The target is a PqqD family protein from an unclassified Sphingomonas.

Target sequence: MTLAPSAVLSRSATLIEAEVDDELLGLHIDSGLCYGLNATAAAIWNRIATPLRFDTLVDWLVDEFSVAHDQCVVEASALIAELAADGLIRIDGDPAH

Starting antibody Fv, with heavy (HC) and light (LC) chains each numbered sequentially: VH: QVQLTESGPGLVAPSQSLSITCTVSGFSLSEDRVHWVRQPPGKGLEWLVVIEHDGDTDYNSALKSRLSISKDNSKSQVFLKMNSLQTDDTAMYYCARDKSMSYWGQGTTLTVSS VL: DIELTQSPATLSVTPGDSVSLSCRASQSVDEGFHWYQQKSHESPRLLIKYVNTRHSGIPSRFSGSGSGTDFTLSINSVETEDFGMYFCQQNEDYPATFGGGTKLEIK

A model of the two together, with the target as the first chain:
């Protein structure tokens, strides 16, 4: 299930962050859980430090990583859904979420 | 490597039509968008049109009635047509890839003159 | 359409100076704001994308900042290779638009 283009993504958790290469290690302050974000997840996390539309995020990811647009939509949606399920990201303006 | 190459007629008479081609390599036209941008001699850049990966288009408002864009994914070619050329359409014409226009062709010069 | 007004039109500096180039938008722009360099007889080159993200291969002396209607390209310690034209661009809302350019020239 892909996100609506107009969905707005924002951080819903505060992490203490450490960068390792292109990846991110984060400690969730409230839960004490540690998260490993691969290069793509780290890029998304960094980009949504302020609220951002999904279609804008996709354009940025395509430009940054030179990936096919439709594949990026599918993969970014799946990754964002995982981050939302972990309580790290909030999705607003998408009826399915 | 991503490359874009423009080709066109060079010289065209007023009132005629322009047809120029952007040939791409290093990516598929089904994966990302291509823009056309022009630059009159000694002047700034003017965005003309975009064709999206799925074929959707958006045009410069002032030029929309004279412009059309199409592409052939199997030939890796994007086509720009402009009708009713005038001398002030003389410019360098560039094609560029992706949203932030991170890849540009070298451009092709169009001169509109009698 | 969103108009972009660049200032100054010409900026004369000595290598080693630090400079800021201004671009003002007629309407608020959130993320779709980019900066390009163009040297004589060359194609434009992307410098900064999405307000403040430096494009791959662009030296760290270039940075972008701004929000709303006011945007700035900063060049810390100008080098001789930096002289040329600089254009801002928005494509948050189509039609995409460019500013009129700022010429950076040797004093």
């Amino acid at each position: 299930m892909t996100l609506a283009p107009s969905a707005v993504l924002s951080r819903s958790a505060t992490l203490i962050e450490a960068e390792v290469d292109d990846e991110l290690l984060g400690l969730h302050i409230d839960s004490g859980l540690c998260y490993g974000l691969n290069a793509t997840a780290a890029a998304i996390w960094n980009r949504i430090a302020t609220p951002l539309r999904f279609d804008t995020l996709v354009d940025w990811l395509v430009d940054e990583f030179s990936v096919a647009h439709d594949q990026c939509v599918v993969e970014a949606s799946a990754l964002i859904a995982e981050l939302a399920a972990d309580g790290l990201i909030r999705i607003d303006g998408d009826p399915a979420h | 490597q991503v490359q874009l190459t423009e080709s066109g007629p060079g010289l065209v008479a007023p009132s005629q039509s322009l047809s120029i081609t952007c040939t791409v390599s290093g990516f598929s036209l089904s994966e990302d968008r291509v823009h056309w941008v022009r630059q009159p001699p000694g002047k700034g850049l003017e965005w003309l049109v975009v064709i999206e990966h799925d074929g959707d288009t958006d045009y410069n408002s002032a030029l929309k009635s004279r412009l059309s864009i199409s592409k052939d994914n199997s030939k890796s070619q994007v086509f720009l047509k402009m009708n009713s050329l005038q001398t002030d359409d003389t410019a360098m014409y560039y094609c560029a890839r992706d949203k932030s226009m991170s890849y540009w062709g070298q451009g092709t010069t169009l001169t509109v003159s009698s | 359409d969103i108009e972009l007004t660049q200032s100054p039109a010409t900026l004369s500096v000595t290598p080693g100076d630090s400079v800021s180039l201004s671009c003002r938008a007629s309407q608020s722009v959130d993320e779709g704001f980019h900066w390009y360099q163009q040297k004589s007889h060359e194609s434009p080159r992307l410098l900064i994308k999405y307000v403040n993200t430096r494009h791959s291969g662009i030296p760290s002396r270039f940075s972008g900042s701004g929000s709303g209607t006011d945007f700035t390209l900063s060049i810390n310690s100008v080098e001789t290779e930096d002289f040329g034209m600089y254009f801002c661009q928005q494509n948050e809302d189509y039609p995409a638009t460019f500013g009129g350019g700022t010429k950076l020239e040797i004093k």

All structures and effects on binding described here are computed estimates, not measurements.

## Mutant 1: LC 50 and 53

How do Y to N at LC position 50 and T to G at LC position 53 alter the interaction?

Result: The predicted interaction is greatly diminished. In the starting CDR-L2, LC Y50 lies against target R47, D59, W60 and D63, hydrogen bonding with R47 and D63. LC T53 also bonds to target R47 and touches W60. The mutant cannot be placed reliably, perhaps because smaller residues leave this helical surface uncovered. The starting design is kept.

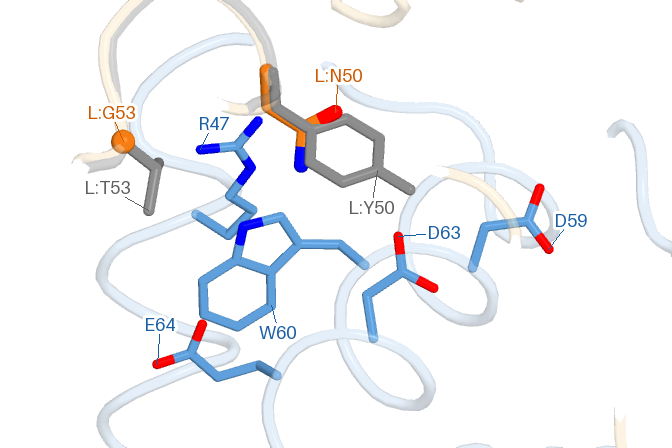
Y to N at LC 50 and T to G at LC 53, overlaid on the earlier pose, with old side chains gray, new ones orange, and target residues including R47, W60 and D63 blue. These views use one predicted model apiece and draw its polar contacts as dashes; the text follows the consensus of the predictions, so the two can differ.

## Mutant 2: HC 98 and 100

Do D to E at HC position 98 and S to K at HC position 100 favour or disfavour binding?

Result: They are predicted to disfavour it strongly. Both original CDR-H3 residues meet target D63: HC D98 touches it despite their shared charge, and HC S100 hydrogen bonds to it. Lysine could complement that charge, yet no dependable pose emerges, so the longer side chains may not fit. Neither is kept.

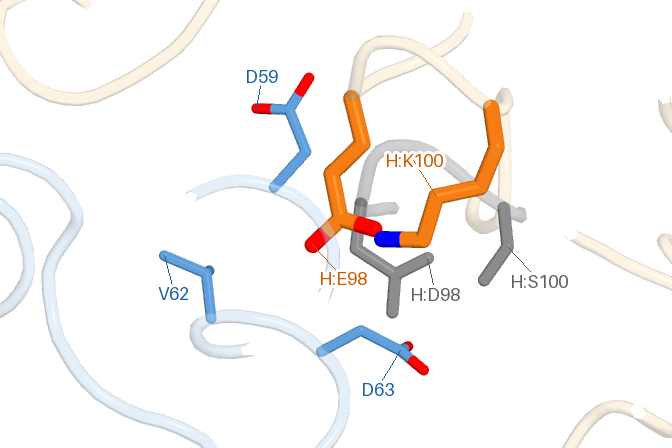
D to E at HC 98 and S to K at HC 100, beside target D59, V62 and D63.

## Mutant 3: HC 53 and 98

How do H to S at HC position 53 and D to G at HC position 98 affect the bound state?

Result: The modelled bound state is severely destabilised, and both are dropped. HC H53, in CDR-H2, hydrogen bonds to target H69 and D70, which serine may not reach. Glycine removes a like charge near target D63 but could loosen CDR-H3. With the new pose uncertain, either could be responsible.

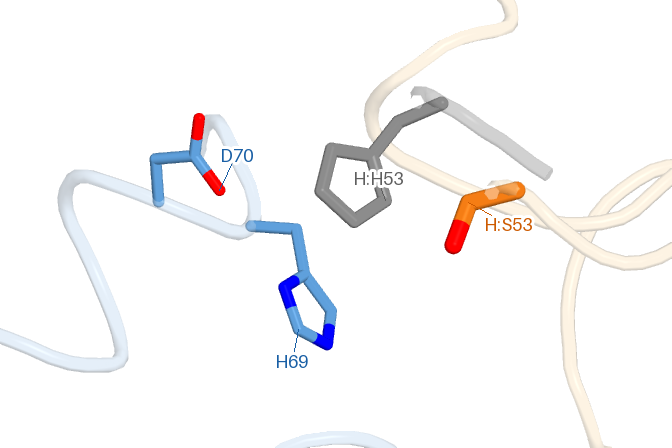
H to S at HC 53, beside target H69 and D70.

## Mutant 4: HC 97 and LC 31

Could R to T at HC position 97 and E to Y at LC position 31 boost binding?

Result: No, predicted binding falls sharply. HC R97 only grazes target S66, whereas LC E31, in CDR-L1, forms a salt bridge with target R47 and rests against L52 and T56. Tyrosine may be too bulky there, although the mutant gives no trustworthy pose and the HC mutation could also contribute. Both are discarded.

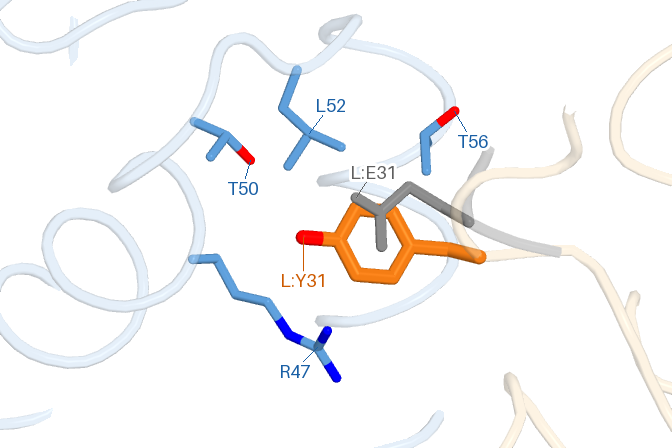
E to Y at LC 31, near target R47, L52 and T56.

## Mutant 5: HC 103 and LC 52

What do Y to F at HC position 103 and N to I at LC position 52 do to the interaction?

Result: The computed interaction is much diminished, so neither is kept. HC Y103, in CDR-H3, brushes target S66, and LC N52, in CDR-L2, brushes target R47. Both mutations remove polar groups, but such faint contacts do not explain why the binder loses its well-defined pose.

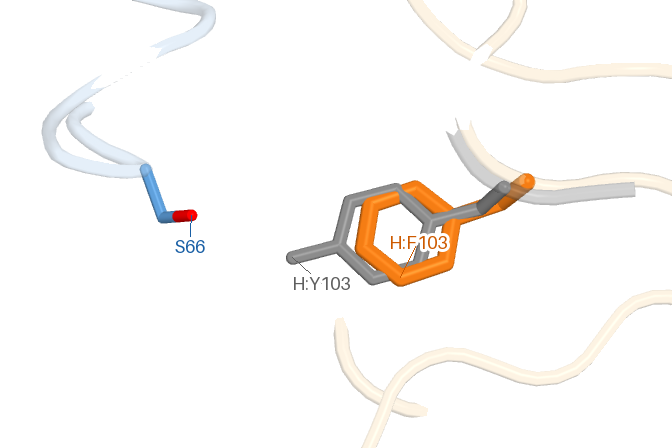
Y to F at HC 103, beside target S66.

## Mutant 6: LC 31 and 50

Is binding favoured by E to F at LC position 31 and Y to G at LC position 50?

Result: It is heavily disfavoured in the prediction, with no reliable placement. Phenylalanine cannot reproduce the salt bridge to target R47, and glycine removes the ring covering target W60 and D63. Either loss could matter, and the starting design stays.

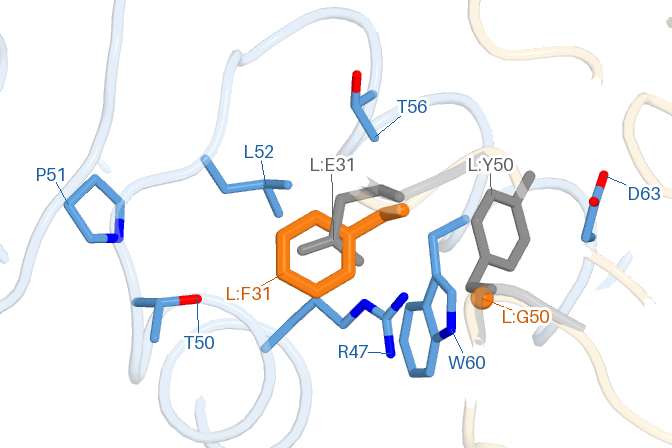
E to F at LC 31 and Y to G at LC 50, overlaid on the earlier pose near target R47, L52, W60 and D63.

## Mutant 7: HC 103

What is the impact of Y to Q at HC position 103 on the bound state?

Result: The predicted bound state is strongly destabilised, and the mutation is dropped. This change alone makes the pose uncertain, which the slight contact with target S66 does not explain. The tyrosine may instead support CDR-H3 or the pairing of the chains.

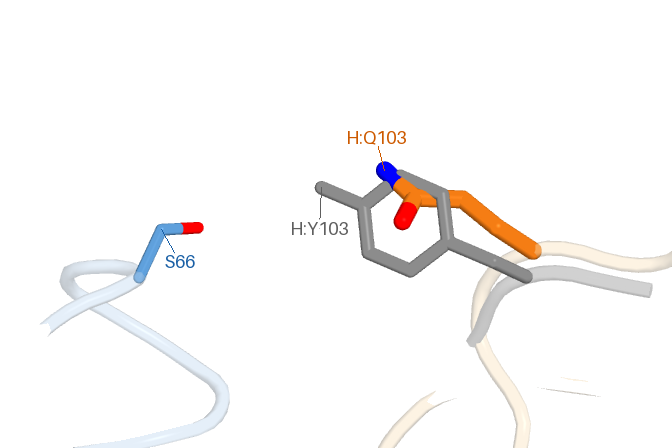
Y to Q at HC 103, beside target S66.

## Mutant 8: LC 50

Could Y to D at LC position 50 strengthen binding?

Result: No, binding is expected to be far weaker, and no convincing pose remains. Aspartate replaces a broad ring with a negative charge near target D59 and D63. Repulsion may contribute, but mutants with neutral asparagine or glycine here also fare badly, suggesting that the missing tyrosine is the common problem. LC Y50 stays.

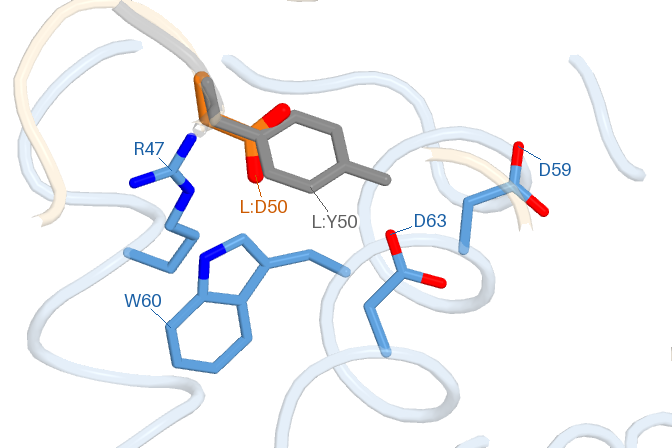
Y to D at LC 50, overlaid on the earlier pose near target R47, D59, W60 and D63.

## Mutant 9: HC 33 and LC 31

How do R to I at HC position 33 and E to D at LC position 31 change the interaction?

Result: The modelled interaction is greatly diminished, leaving the pose unresolved. Isoleucine cannot form the salt bridge that HC R33, in CDR-H1, makes with target D59. Aspartate keeps the charge of LC E31 but may be too short to reach target R47. Neither is carried forward.

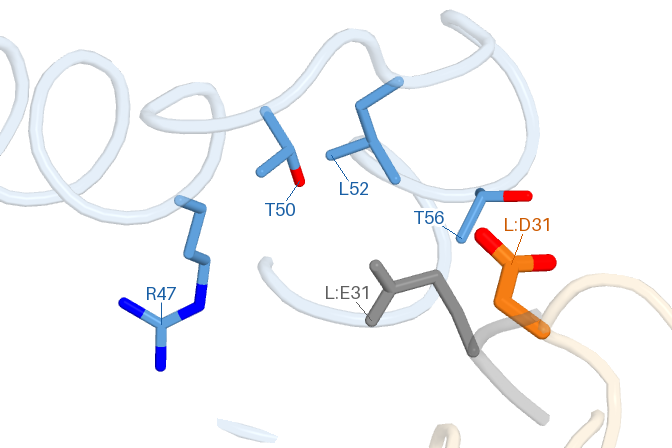
E to D at LC 31, near target R47, L52 and T56.

## Mutant 10: HC 32 and 33

Do D to I at HC position 32 and R to I at HC position 33 favour or disfavour binding?

Result: They do neither, as predicted binding stays about level. The repulsion between HC D32 and target D63 disappears along with the salt bridge to target D59, and neither isoleucine makes a lasting contact. HC F27 now touches target S66, while hydrogen bonds from HC E31 to target H69 and HC H53 to target D70 are lost.

Gains and losses may cancel. HC R33 is dispensable in this setting, which casts some suspicion on the LC mutation in mutant 9. The starting design remains the best design so far.

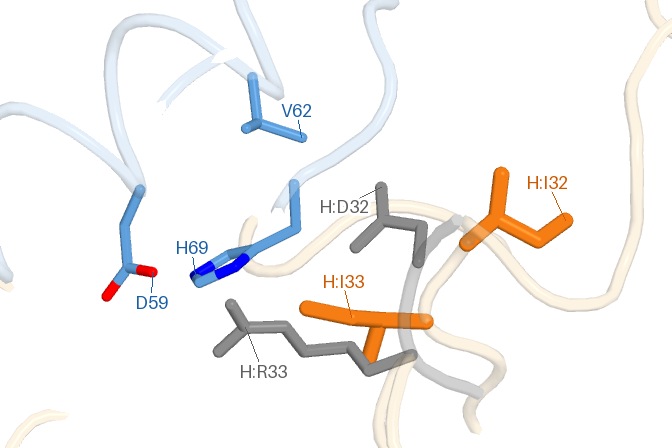
D to I at HC 32 and R to I at HC 33, near target D59, V62 and H69.

## Mutant 11: HC 53 and 99

How does the bound state respond to H to S at HC position 53 and K to N at HC position 99?

Result: It is predicted to be severely destabilised, without a settled pose. HC K99, in CDR-H3, lies along target D59 and forms a salt bridge with it, which neutral asparagine cannot do. As in mutant 3, serine may also forfeit the bonds to target H69 and D70, so the cause is ambiguous. Both are dropped.

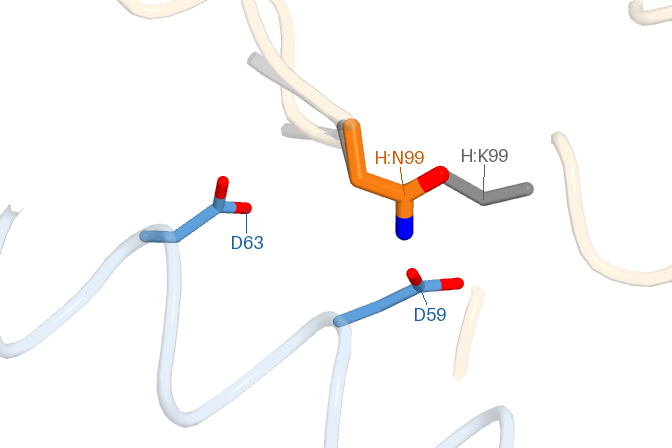
K to N at HC 99, beside target D59 and D63.

## Mutant 12: LC 31 and 32

Could E to Q at LC position 31 and G to L at LC position 32 boost binding?

Result: Yes, predicted binding improves. LC Q31 exchanges the salt bridge to target R47 for a hydrogen bond and still rests against target L52 and T56. LC L32 lightly touches target T56, where glycine had no steady contact, and LC Y50 gains a bond to the backbone of target W60.

Glutamine preserves the length and polarity of glutamate, which may matter more here than charge, though the leucine could equally supply the gain. This becomes the best design so far.

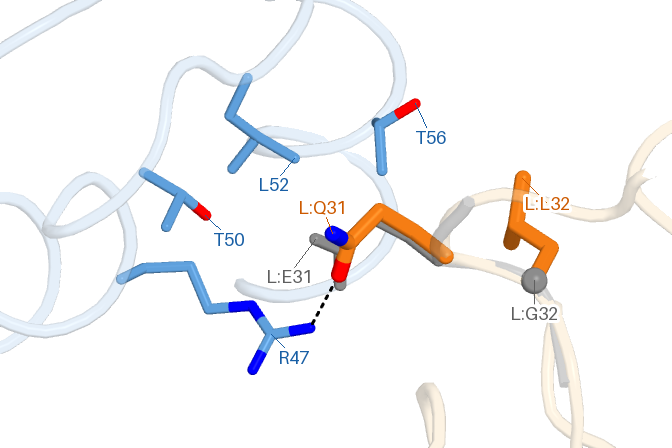
E to Q at LC 31 and G to L at LC 32, near target R47, L52 and T56.

## Mutant 13: HC 58 and LC 91

How do D to Y at HC position 58 and N to S at LC position 91 alter the interaction?

Result: The computed interaction is essentially unaltered. These positions, in CDR-H2 and CDR-L3, make no persistent contact with the target before or after, which probably accounts for their tolerance. Mutant 12 remains the best design so far.

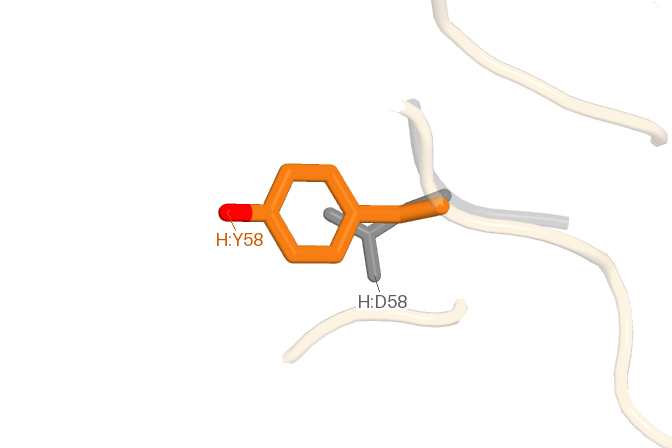
D to Y at HC 58, with no target residue close enough to draw.

## Mutant 14: LC 33

Does F to L at LC position 33 favour or disfavour binding?

Result: It is predicted to favour binding. Neither side chain steadily touches the target, but the neighbouring contacts change. LC D30 gains a salt bridge with target R53, LC Q31 bonds to the backbone of target P51, and LC L32 takes over from LC Q31 against target T56. Hydrogen bonds from LC Y50 to the target W60 backbone and LC T53 to target R47 are lost.

The smaller residue may let CDR-L1 settle against the target loop. It joins the best design so far.

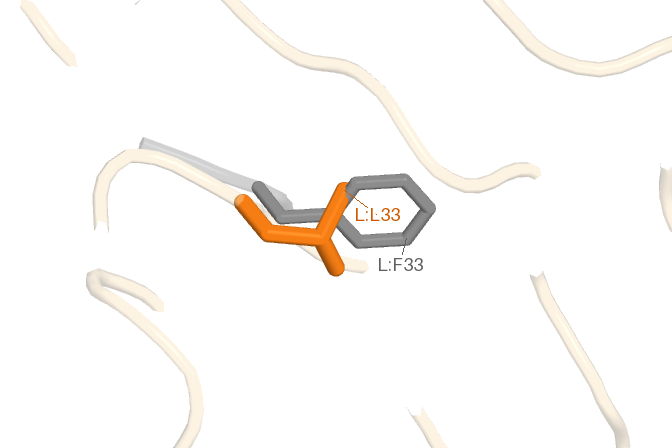
F to L at LC 33, with no target residue close enough to draw.

## Mutant 15: HC 32 and LC 55

How would you characterise the impact of D to F at HC position 32 and H to Q at LC position 55 on the bound state?

Result: The modelled bound state is stabilised. HC F32 replaces a like charge near target D63 with a ring nestled against target V62, S66 and V67. HC H53 gains packing against target D70, HC R97 bonds to target S66, and LC T53 regains its bond to target R47, although HC E31 loses its backbone bond to target H69.

LC position 55 has no steady contact either way, so phenylalanine is the likelier, though unproven, contributor. Its ring reaches a patch that isoleucine misses in mutant 10. Both mutations are carried forward.

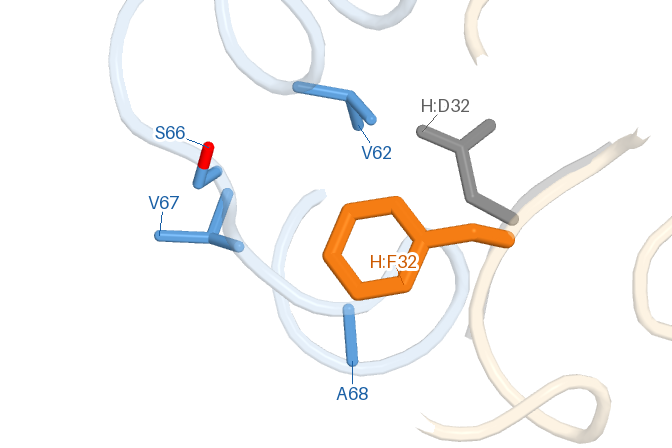
D to F at HC 32, beside target V62, S66, V67 and A68.

## Mutant 16: HC 32 and LC 50

Could F to M at HC position 32 and Y to L at LC position 50 increase affinity?

Result: No, predicted affinity drops steeply. HC M32 retains only the contact with target S66, and LC L50 only that with target W60, without the hydrogen bonds of tyrosine. Links from HC H53 to target D70, LC D30 to target R53 and LC Q31 to target R47 also suffer, though HC K99 gains a salt bridge with target D59. Hydrophobicity alone seems a poor substitute for at least one of these rings. Neither mutation is kept.

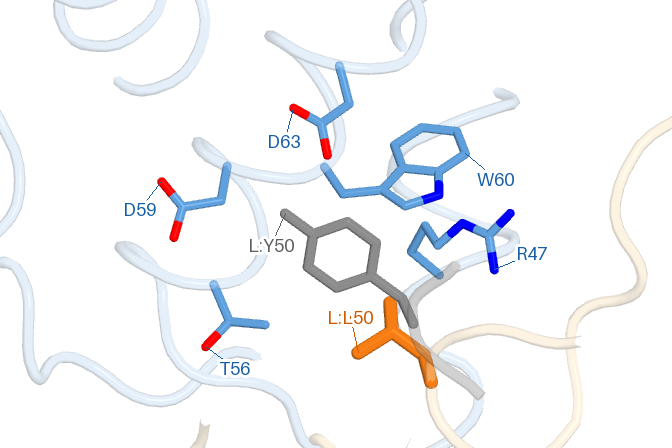
Y to L at LC 50, near target R47, T56, D59, W60 and D63.

## What the predictions favour

The best design overall is mutant 15, predicted to bind far better than the start. It carries HC F32 and LC Q31, L32, L33 and Q55.

Final sequence: VH: QVQLTESGPGLVAPSQSLSITCTVSGFSLSEFRVHWVRQPPGKGLEWLVVIEHDGDTDYNSALKSRLSISKDNSKSQVFLKMNSLQTDDTAMYYCARDKSMSYWGQGTTLTVSS VL: DIELTQSPATLSVTPGDSVSLSCRASQSVDQLLHWYQQKSHESPRLLIKYVNTRQSGIPSRFSGSGSGTDFTLSINSVETEDFGMYFCQQNEDYPATFGGGTKLEIK

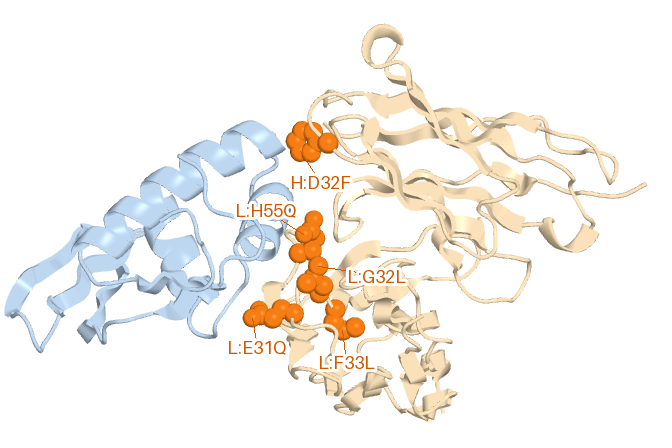
The final complex, with the target pale blue, the binder pale orange and side chains that differ from the start as orange spheres.

The predictions favour a binder centred on the target helix bearing D59, W60 and D63. Tyrosine at LC 50 supplies both broad packing and hydrogen bonds there. Around it, small polar HC S100 bonds to target D63, basic HC R33 and K99 meet target D59, and LC K49 pairs with target E64.

On one flank, they favour an aromatic ring at HC 32 against target V62, S66 and V67, with HC H53 reaching target H69 and D70. On the other, they favour a long polar residue at LC 31 for target R47, an acid at LC 30 for target R53, and leucines at LC 32 and 33, the latter apparently acting indirectly.

They argue most directly against replacing LC Y50 or HC Y103, even though the latter hardly meets the target. Paired mutations also suggest avoiding aromatic or shortened residues at LC 31, longer ones at HC 98 and 100, and smaller ones at HC 53 and 99.